Fitting a nanobody to the strands of a PqqD family chaperone

The site on this target, a lasso peptide biosynthesis PqqD family chaperone from Paenibacillus, poses a mixed chemical problem. Its strands expose methionines and other greasy side chains beside a tyrosine, a threonine and several acidic residues. A binder has to cover the nonpolar surface without leaving buried polar groups short of partners. Nothing here rests on a binding measurement, since every structure and outcome is a prediction.

Target sequence: MAANTAITSTDKIIQAQGGLVTDMDGEKVMMSITNGKYYSLGEVGSRIWELAASPVSMEDIVSALLQEYEVDPAACRTEVAMFLEQLRREGLIHVAPAERL

Starting nanobody: EVQLQESGGGLVQAGGSLRLSCAASGSNFRIFLEGWYRQAPGKQREVVAVISSGGETEYVDSVKGRFTISRDNAKNTVYLQMNSLKPEDTAVYYCNVLVKTRGLREEWGKGTLVTVSS

Co-folded model of the target and the binder:
Amino acid sequence: MAANTAITSTDKIIQAQGGLVTDMDGEKVMMSITNGKYYSLGEVGSRIWELAASPVSMEDIVSALLQEYEVDPAACRTEVAMFLEQLRREGLIHVAPAERL
Amino acid sequence: EVQLQESGGGLVQAGGSLRLSCAASGSNFRIFLEGWYRQAPGKQREVVAVISSGGETEYVDSVKGRFTISRDNAKNTVYLQMNSLKPEDTAVYYCNVLVKTRGLREEWGKGTLVTVSS
């Protein structure tokens, strides 16, 4: 992926349609009706997905996770960015430049 | 290993109803999701409906309001109730399960033909 596809901290992220997230004893999986494919999300990935139900920035996703989990802030930012990029590559989220307040 | 037994396909007139069943059996597996796919002649297989272990469901837009996926927990059986059938619903319908073994693996039924005449 070229650097010009990187999600910035202020870009707005929202779920693409057709996702179903389920879990069984802590193992979490998403089904995409659109792709006809399954994705393993884990607990944190499911929370990120929920936050993207309405337009949200990566910076706000990280802020919410830091309040809800005991994780290192720098690692959290890196892992969120990687996870969101994977979701974009699969067409599971939409990413748009931030709009002005 | 999981085995899937499908039933309930057949010929029906437009506006009619059919109920498909898919019984899952076997050992040493855990099911995350169950669903129905269909493949019309000359088309790619598409997902129709899915149901999670917790009972949450999703449908492709073309069947919303007409089809209902459900599960009988005691029988390990998933159903697809198909109402208000249209000729466009003609396809081979496949039962599908997502199971955990070493990793996530899809298992498929043999398919059951649904033909909707006008």

Numbering runs sequentially along each chain and follows no antibody scheme. In the starting nanobody's CDR1, R30 forms a salt bridge with target D25, F32 covers target M24, E27 and V29, and L33 meets target T22 and Y38. Framework Y37 and V47, with V50 and E58 of CDR2, lie over the patch around target L20, M31 and I33. From CDR3, N96 hydrogen bonds to target Y38, while L98 and E106 rest against it.

Trial 1. F32S, L98Y and L104T together are predicted to be harmless, with no real gain, so the starting design stays. Serine 32 keeps target M24 but gives up E27 and V29, while tyrosine 98 reaches target V29 as well as Y38. Position 104 remains peripheral. Binder L33 and K100 pick up target V29 and M24 respectively, so new contacts may offset the missing phenylalanine.

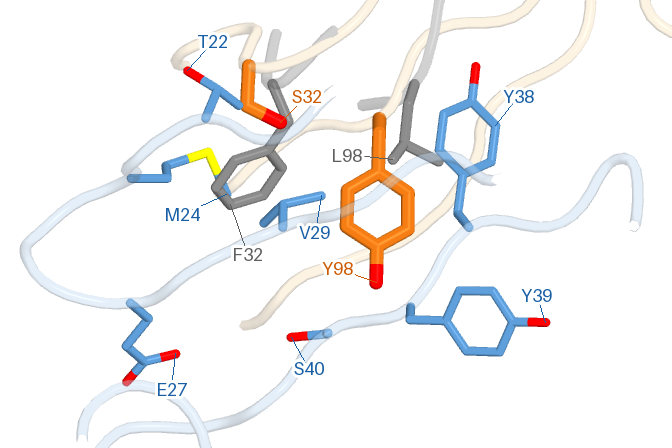
F32S and L98Y near target M24, E27, V29 and Y38, with old side chains gray, new ones orange and target residues blue. Each close-up shows one of several predicted models, with close polar atoms joined by dashes; the text goes by what most predictions agree on, which may be fewer bonds.

Trial 2. The pair F32L and E58A is predicted to be helpful and gives the best design so far. Leucine 32 holds target M24 but releases E27 and V29, and binder K100 joins it on that methionine. Alanine 58 still meets target L20 and I33. Removing a charge beside these nonpolar residues could help, but the contacts offer no clear explanation.

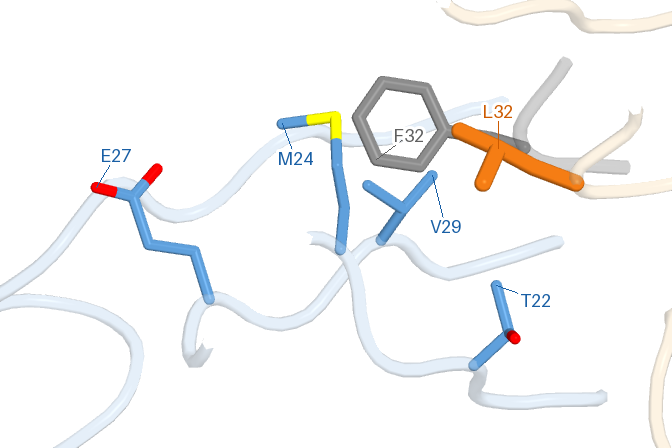
F32L beside target T22, M24, E27 and V29.

Trial 3. In CDR2, E56L with T57I is predicted to be harmful. Before and after, position 56 only grazes target L20 and V21, and position 57 only grazes target L20. The substitutions probably leave greasy side chains in water where polar ones were comfortable, and neither is kept.

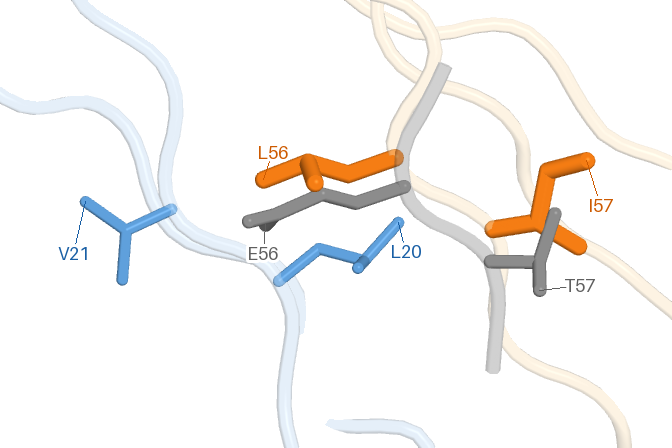
E56L and T57I with target L20 and V21.

Trial 4. Combining S52L with T57I is predicted to be harmful, and the pair is dropped. Serine 52 hardly reaches target L20, whereas leucine settles against both L20 and T22. Binder L33 loses those same partners, which suggests that the new leucine merely displaces a neighbor. Isoleucine 57 stays at the margin.

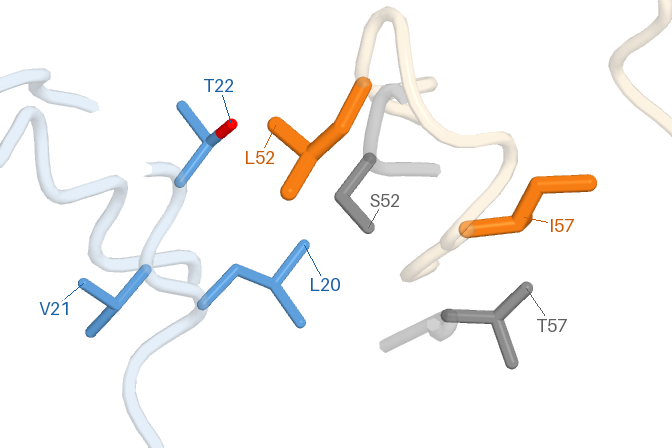
S52L and T57I beside target L20, V21 and T22.

Trial 5. The set L33G, Y59R and K100R is predicted to be harmful. Glycine gives up the leucine's contacts with target L20, T22 and Y38, and binder V47 loses target M31. Arginine 100 trades target M24 for a salt bridge with E27, while position 59 still only brushes target I33. A hollow at position 33 may outweigh the gains, which include a backbone hydrogen bond from binder L32 to target T22.

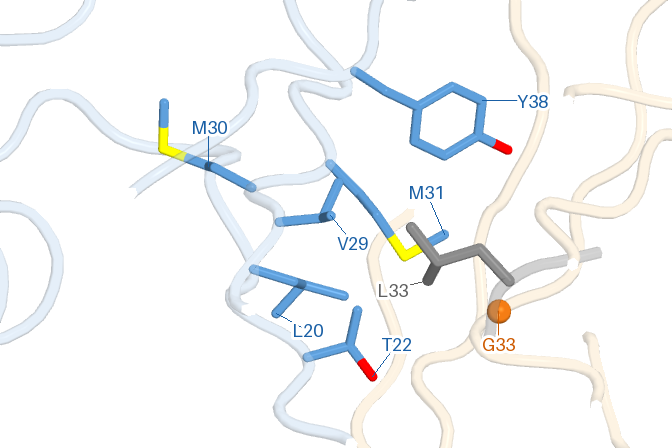
L33G among target L20, T22, M31 and Y38.

Trial 6. S52Y, S53A and L104I are predicted to be very harmful as a group. The nanobody can no longer be placed reliably, so only the old contacts can guide us. Alanine lacks the hydroxyl that serine 53 probably uses to hydrogen bond with target T22, and tyrosine 52 may be too bulky beside target L20. Isoleucine also reshapes a side chain that lay on target M24.

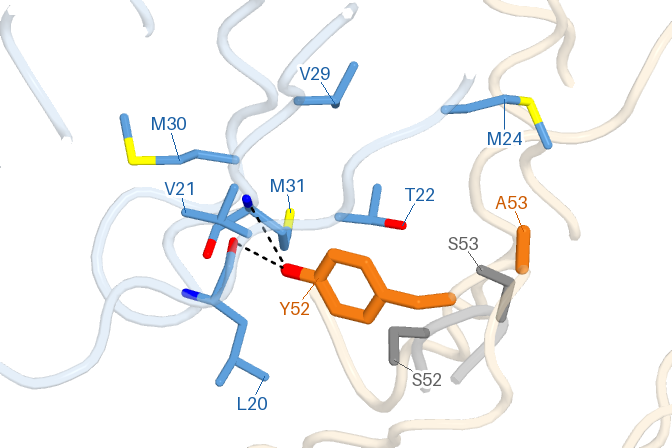
S52Y and S53A near target L20, V21 and T22.

Trial 7. Making A58P and Y59L together is predicted to be strongly harmful, and no dependable model of the complex results. Alanine 58 sat against target L20 and I33, and proline may distort the backbone there. Tyrosine 59 scarcely reached target I33, so any cost of replacing it may arise within the nanobody.

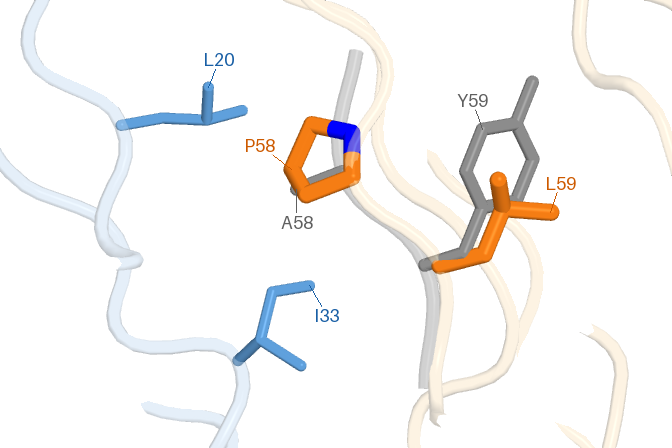
A58P and Y59L with target L20 and I33.

Trial 8. Y59L paired with N96R is predicted to be very harmful, leaving the binding arrangement uncertain. Asparagine 96 made a hydrogen bond to target Y38, and a long, charged arginine is unlikely to reproduce its geometry. Y59L also appears in trial 7, however, and could share the blame.

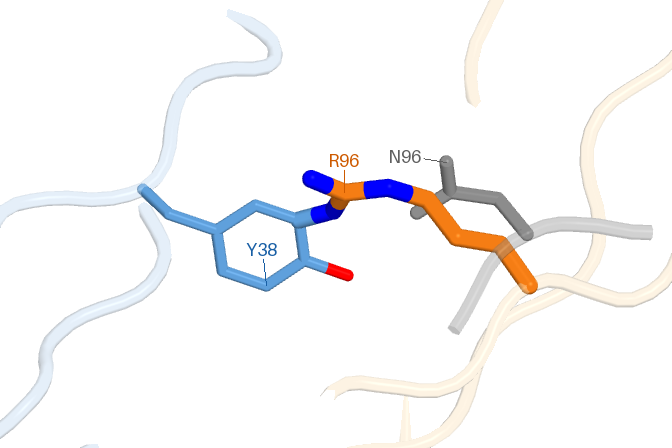
N96R next to target Y38.

Trial 9. In CDR3, K100Y and E106S are predicted to be harmful. Tyrosine 100 lies on target M24 as the lysine did, gaining no new partner. Serine 106 largely loses the glutamate's contact with target Y38, so a side chain too short to cover that ring is a plausible cause.

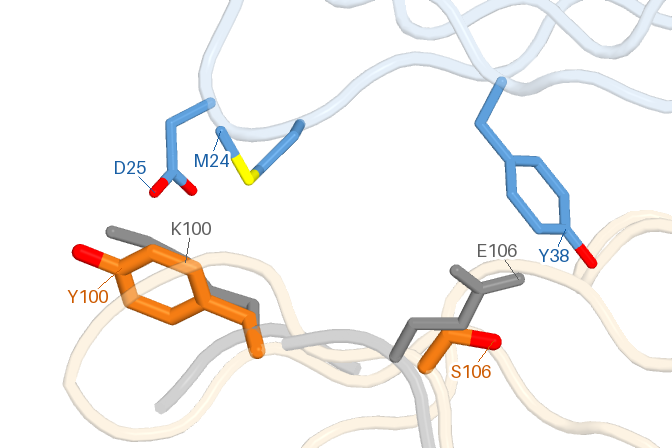
K100Y and E106S near target M24, D25 and Y38.

Trial 10. The combination of E56F and N96I is predicted to be severely harmful, and it yields no trustworthy placement on the target. An isoleucine side chain cannot hydrogen bond to target Y38. Phenylalanine 56 meanwhile puts a large nonpolar ring at a position that only skimmed target L20 and V21. Either could contribute.

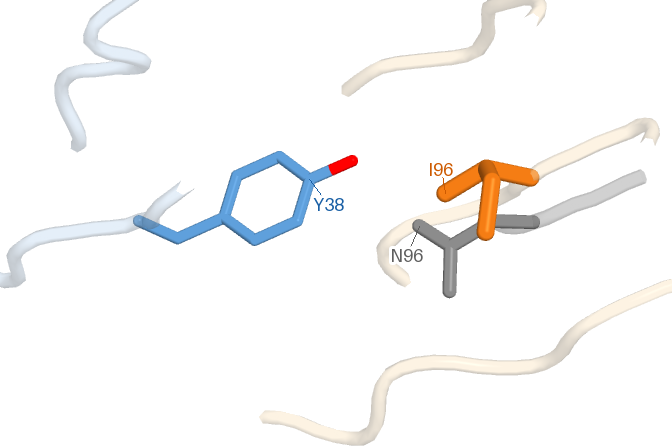
N96I next to target Y38.

Trial 11. Together, L33T, E56I and L104D are predicted to be very harmful, and the design from trial 2 remains the best so far. The new contacts cannot be read with confidence. Leucine 33 covered target L20, T22 and Y38, and leucine 104 lay on target M24. Making both polar, while turning peripheral position 56 greasy, probably mismatches the surroundings.

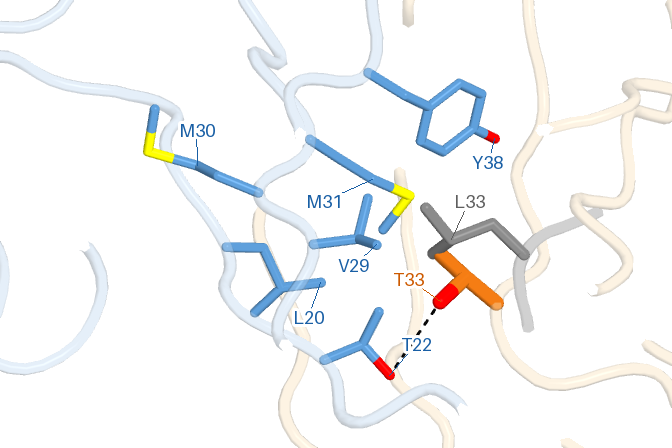
L33T among target L20, T22, M31 and Y38.

Trial 12. L33V with S53P is predicted to be helpful, and both are carried forward. Valine keeps target Y38 but lets go of L20 and T22, and proline forfeits the hydrogen bond to target T22. Binder S52 closes onto target L20, while binder V50 loses target I33 and binder A58 loses target L20. These mostly thinner contacts do not explain the gain, though proline might steady the CDR2 turn.

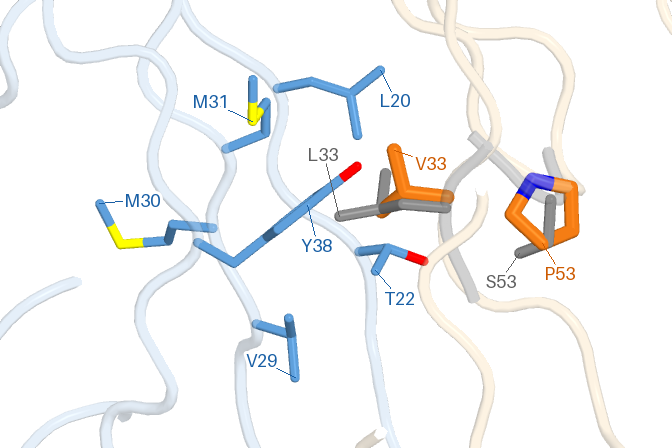
L33V and S53P near target L20, T22 and Y38.

Trial 13. Introducing V33P and L98W is predicted to be strongly harmful, with no reliable complex to inspect. Both old side chains rested on target Y38. Proline removes a backbone NH at the end of CDR1, and tryptophan needs far more room than leucine, so the fit around that tyrosine may be disrupted.

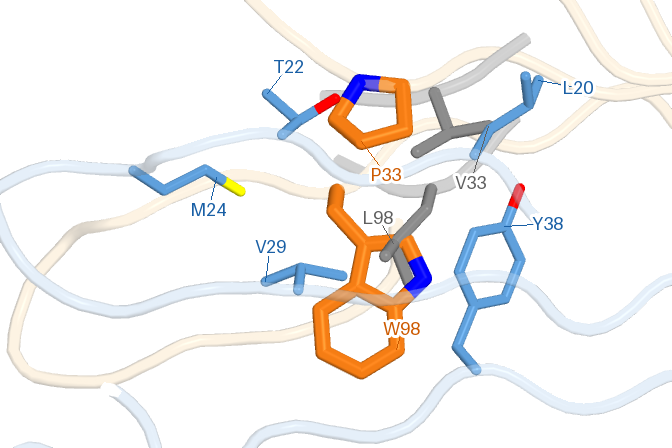
V33P and L98W with target T22, M24, V29 and Y38.

Trial 14. V33I, N96R and L104M are predicted to be very harmful in combination, and the nanobody's position becomes uncertain. The substitutions at 33, which met target Y38, and at 104, which met target M24, are conservative. Suspicion therefore falls on arginine 96, which again replaces a hydrogen bond partner of target Y38, although it is never tested alone.

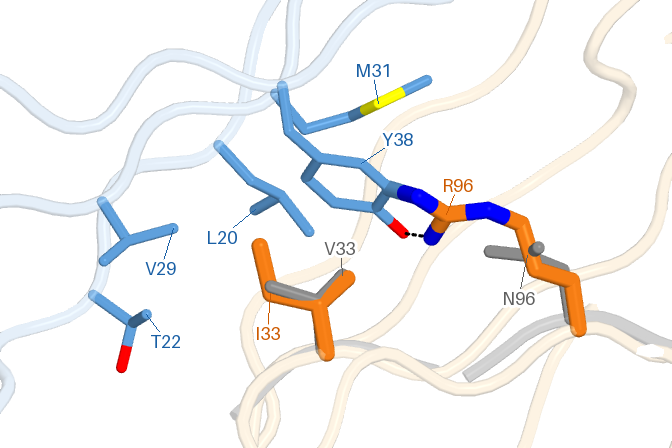
V33I and N96R near target V29, M31 and Y38.

Trial 15. The pair V33R and E106V is predicted to be severely harmful, and the resulting complex is too doubtful to interpret. Both original residues leaned on target Y38. Arginine would bring a charge into largely nonpolar surroundings, and valine may lack the glutamate's reach.

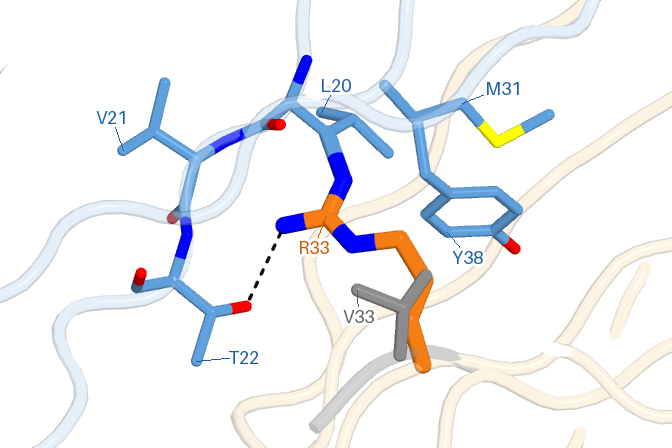
V33R among target L20, T22, M31 and Y38.

Trial 16. V33F, S52N and A58E together are predicted to be helpful, giving the best design so far. Where valine met only target Y38, phenylalanine spans L20, V21, T22, V29, M30, M31 and Y38. Asparagine 52 trades contact with target L20 for a hydrogen bond to the backbone of target V21. The restored glutamate 58 lies along target G18, L20 and I33, where alanine met G19 and I33. Binder L32 and P53 close onto target T22, the former adding a backbone hydrogen bond, though binder V60 loses target I33. The ring's broad coverage is an attractive explanation, but its share cannot be separated.

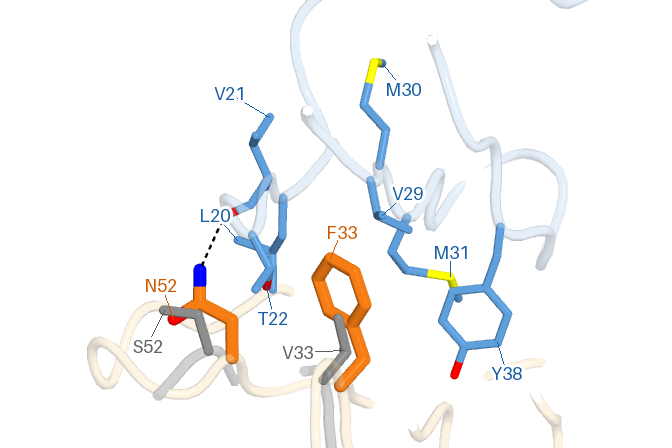
V33F and S52N with target L20, V21, T22, V29, M30, M31 and Y38.

Trial 17. F33L with L98F is predicted to be harmful, and neither is kept. Leucine 33 retains much of the ring's footprint but loses target V21 and T22. Phenylalanine 98 adds target V29 to Y38, and binder N52 gains target L20, while binder E58 loses target I33. Extra bulk in CDR3 apparently fails to make up for the losses.

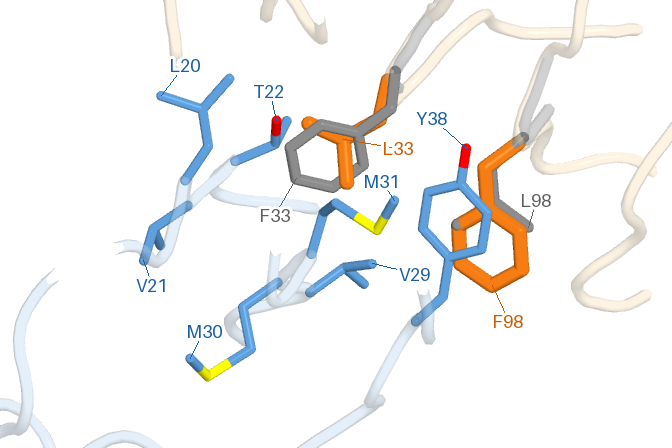
F33L and L98F near target V21, T22, V29 and Y38.

The best design overall comes from trial 16 and is predicted to be far better than the start, although its modelled interface carries only moderate confidence. It contains F32L, L33F, S52N and S53P, with position 58 back at glutamate.

Final nanobody: EVQLQESGGGLVQAGGSLRLSCAASGSNFRILFEGWYRQAPGKQREVVAVINPGGETEYVDSVKGRFTISRDNAKNTVYLQMNSLKPEDTAVYYCNVLVKTRGLREEWGKGTLVTVSS

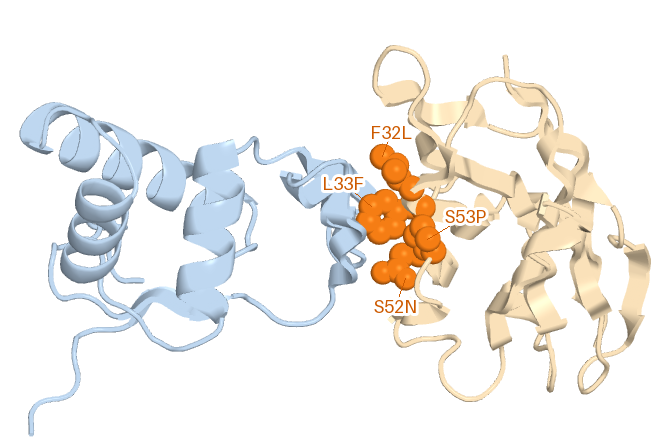
The whole final complex, with the target pale blue, the binder pale orange and side chains that differ from the start as orange spheres.

Because every trial changes several residues, what this target wants has to be inferred from combinations. The predictions favor a nonpolar center, with phenylalanine at binder position 33 spanning the target's strands and binder V47 and V50 covering the patch around target M31. They favor a compact hydrogen bonding partner for target Y38, binder N96, supported by L98 and E106. Target M24 is covered by the aliphatic parts of binder L32, K100 and L104. Around this center, binder R30 pairs with target D25, N52 bonds to the backbone of target V21, and P53 rests on target T22. Binder position 58, beside target L20 and I33, accepts either alanine or glutamate.

The predictions disfavor combinations that replace binder N96, shorten E106, put glycine, proline or a polar residue at 33, crowd 52 with leucine or tyrosine, or put proline at 58. They also weigh against those that replace Y59 or add greasy side chains at 56 and 57, where there is little target surface to cover.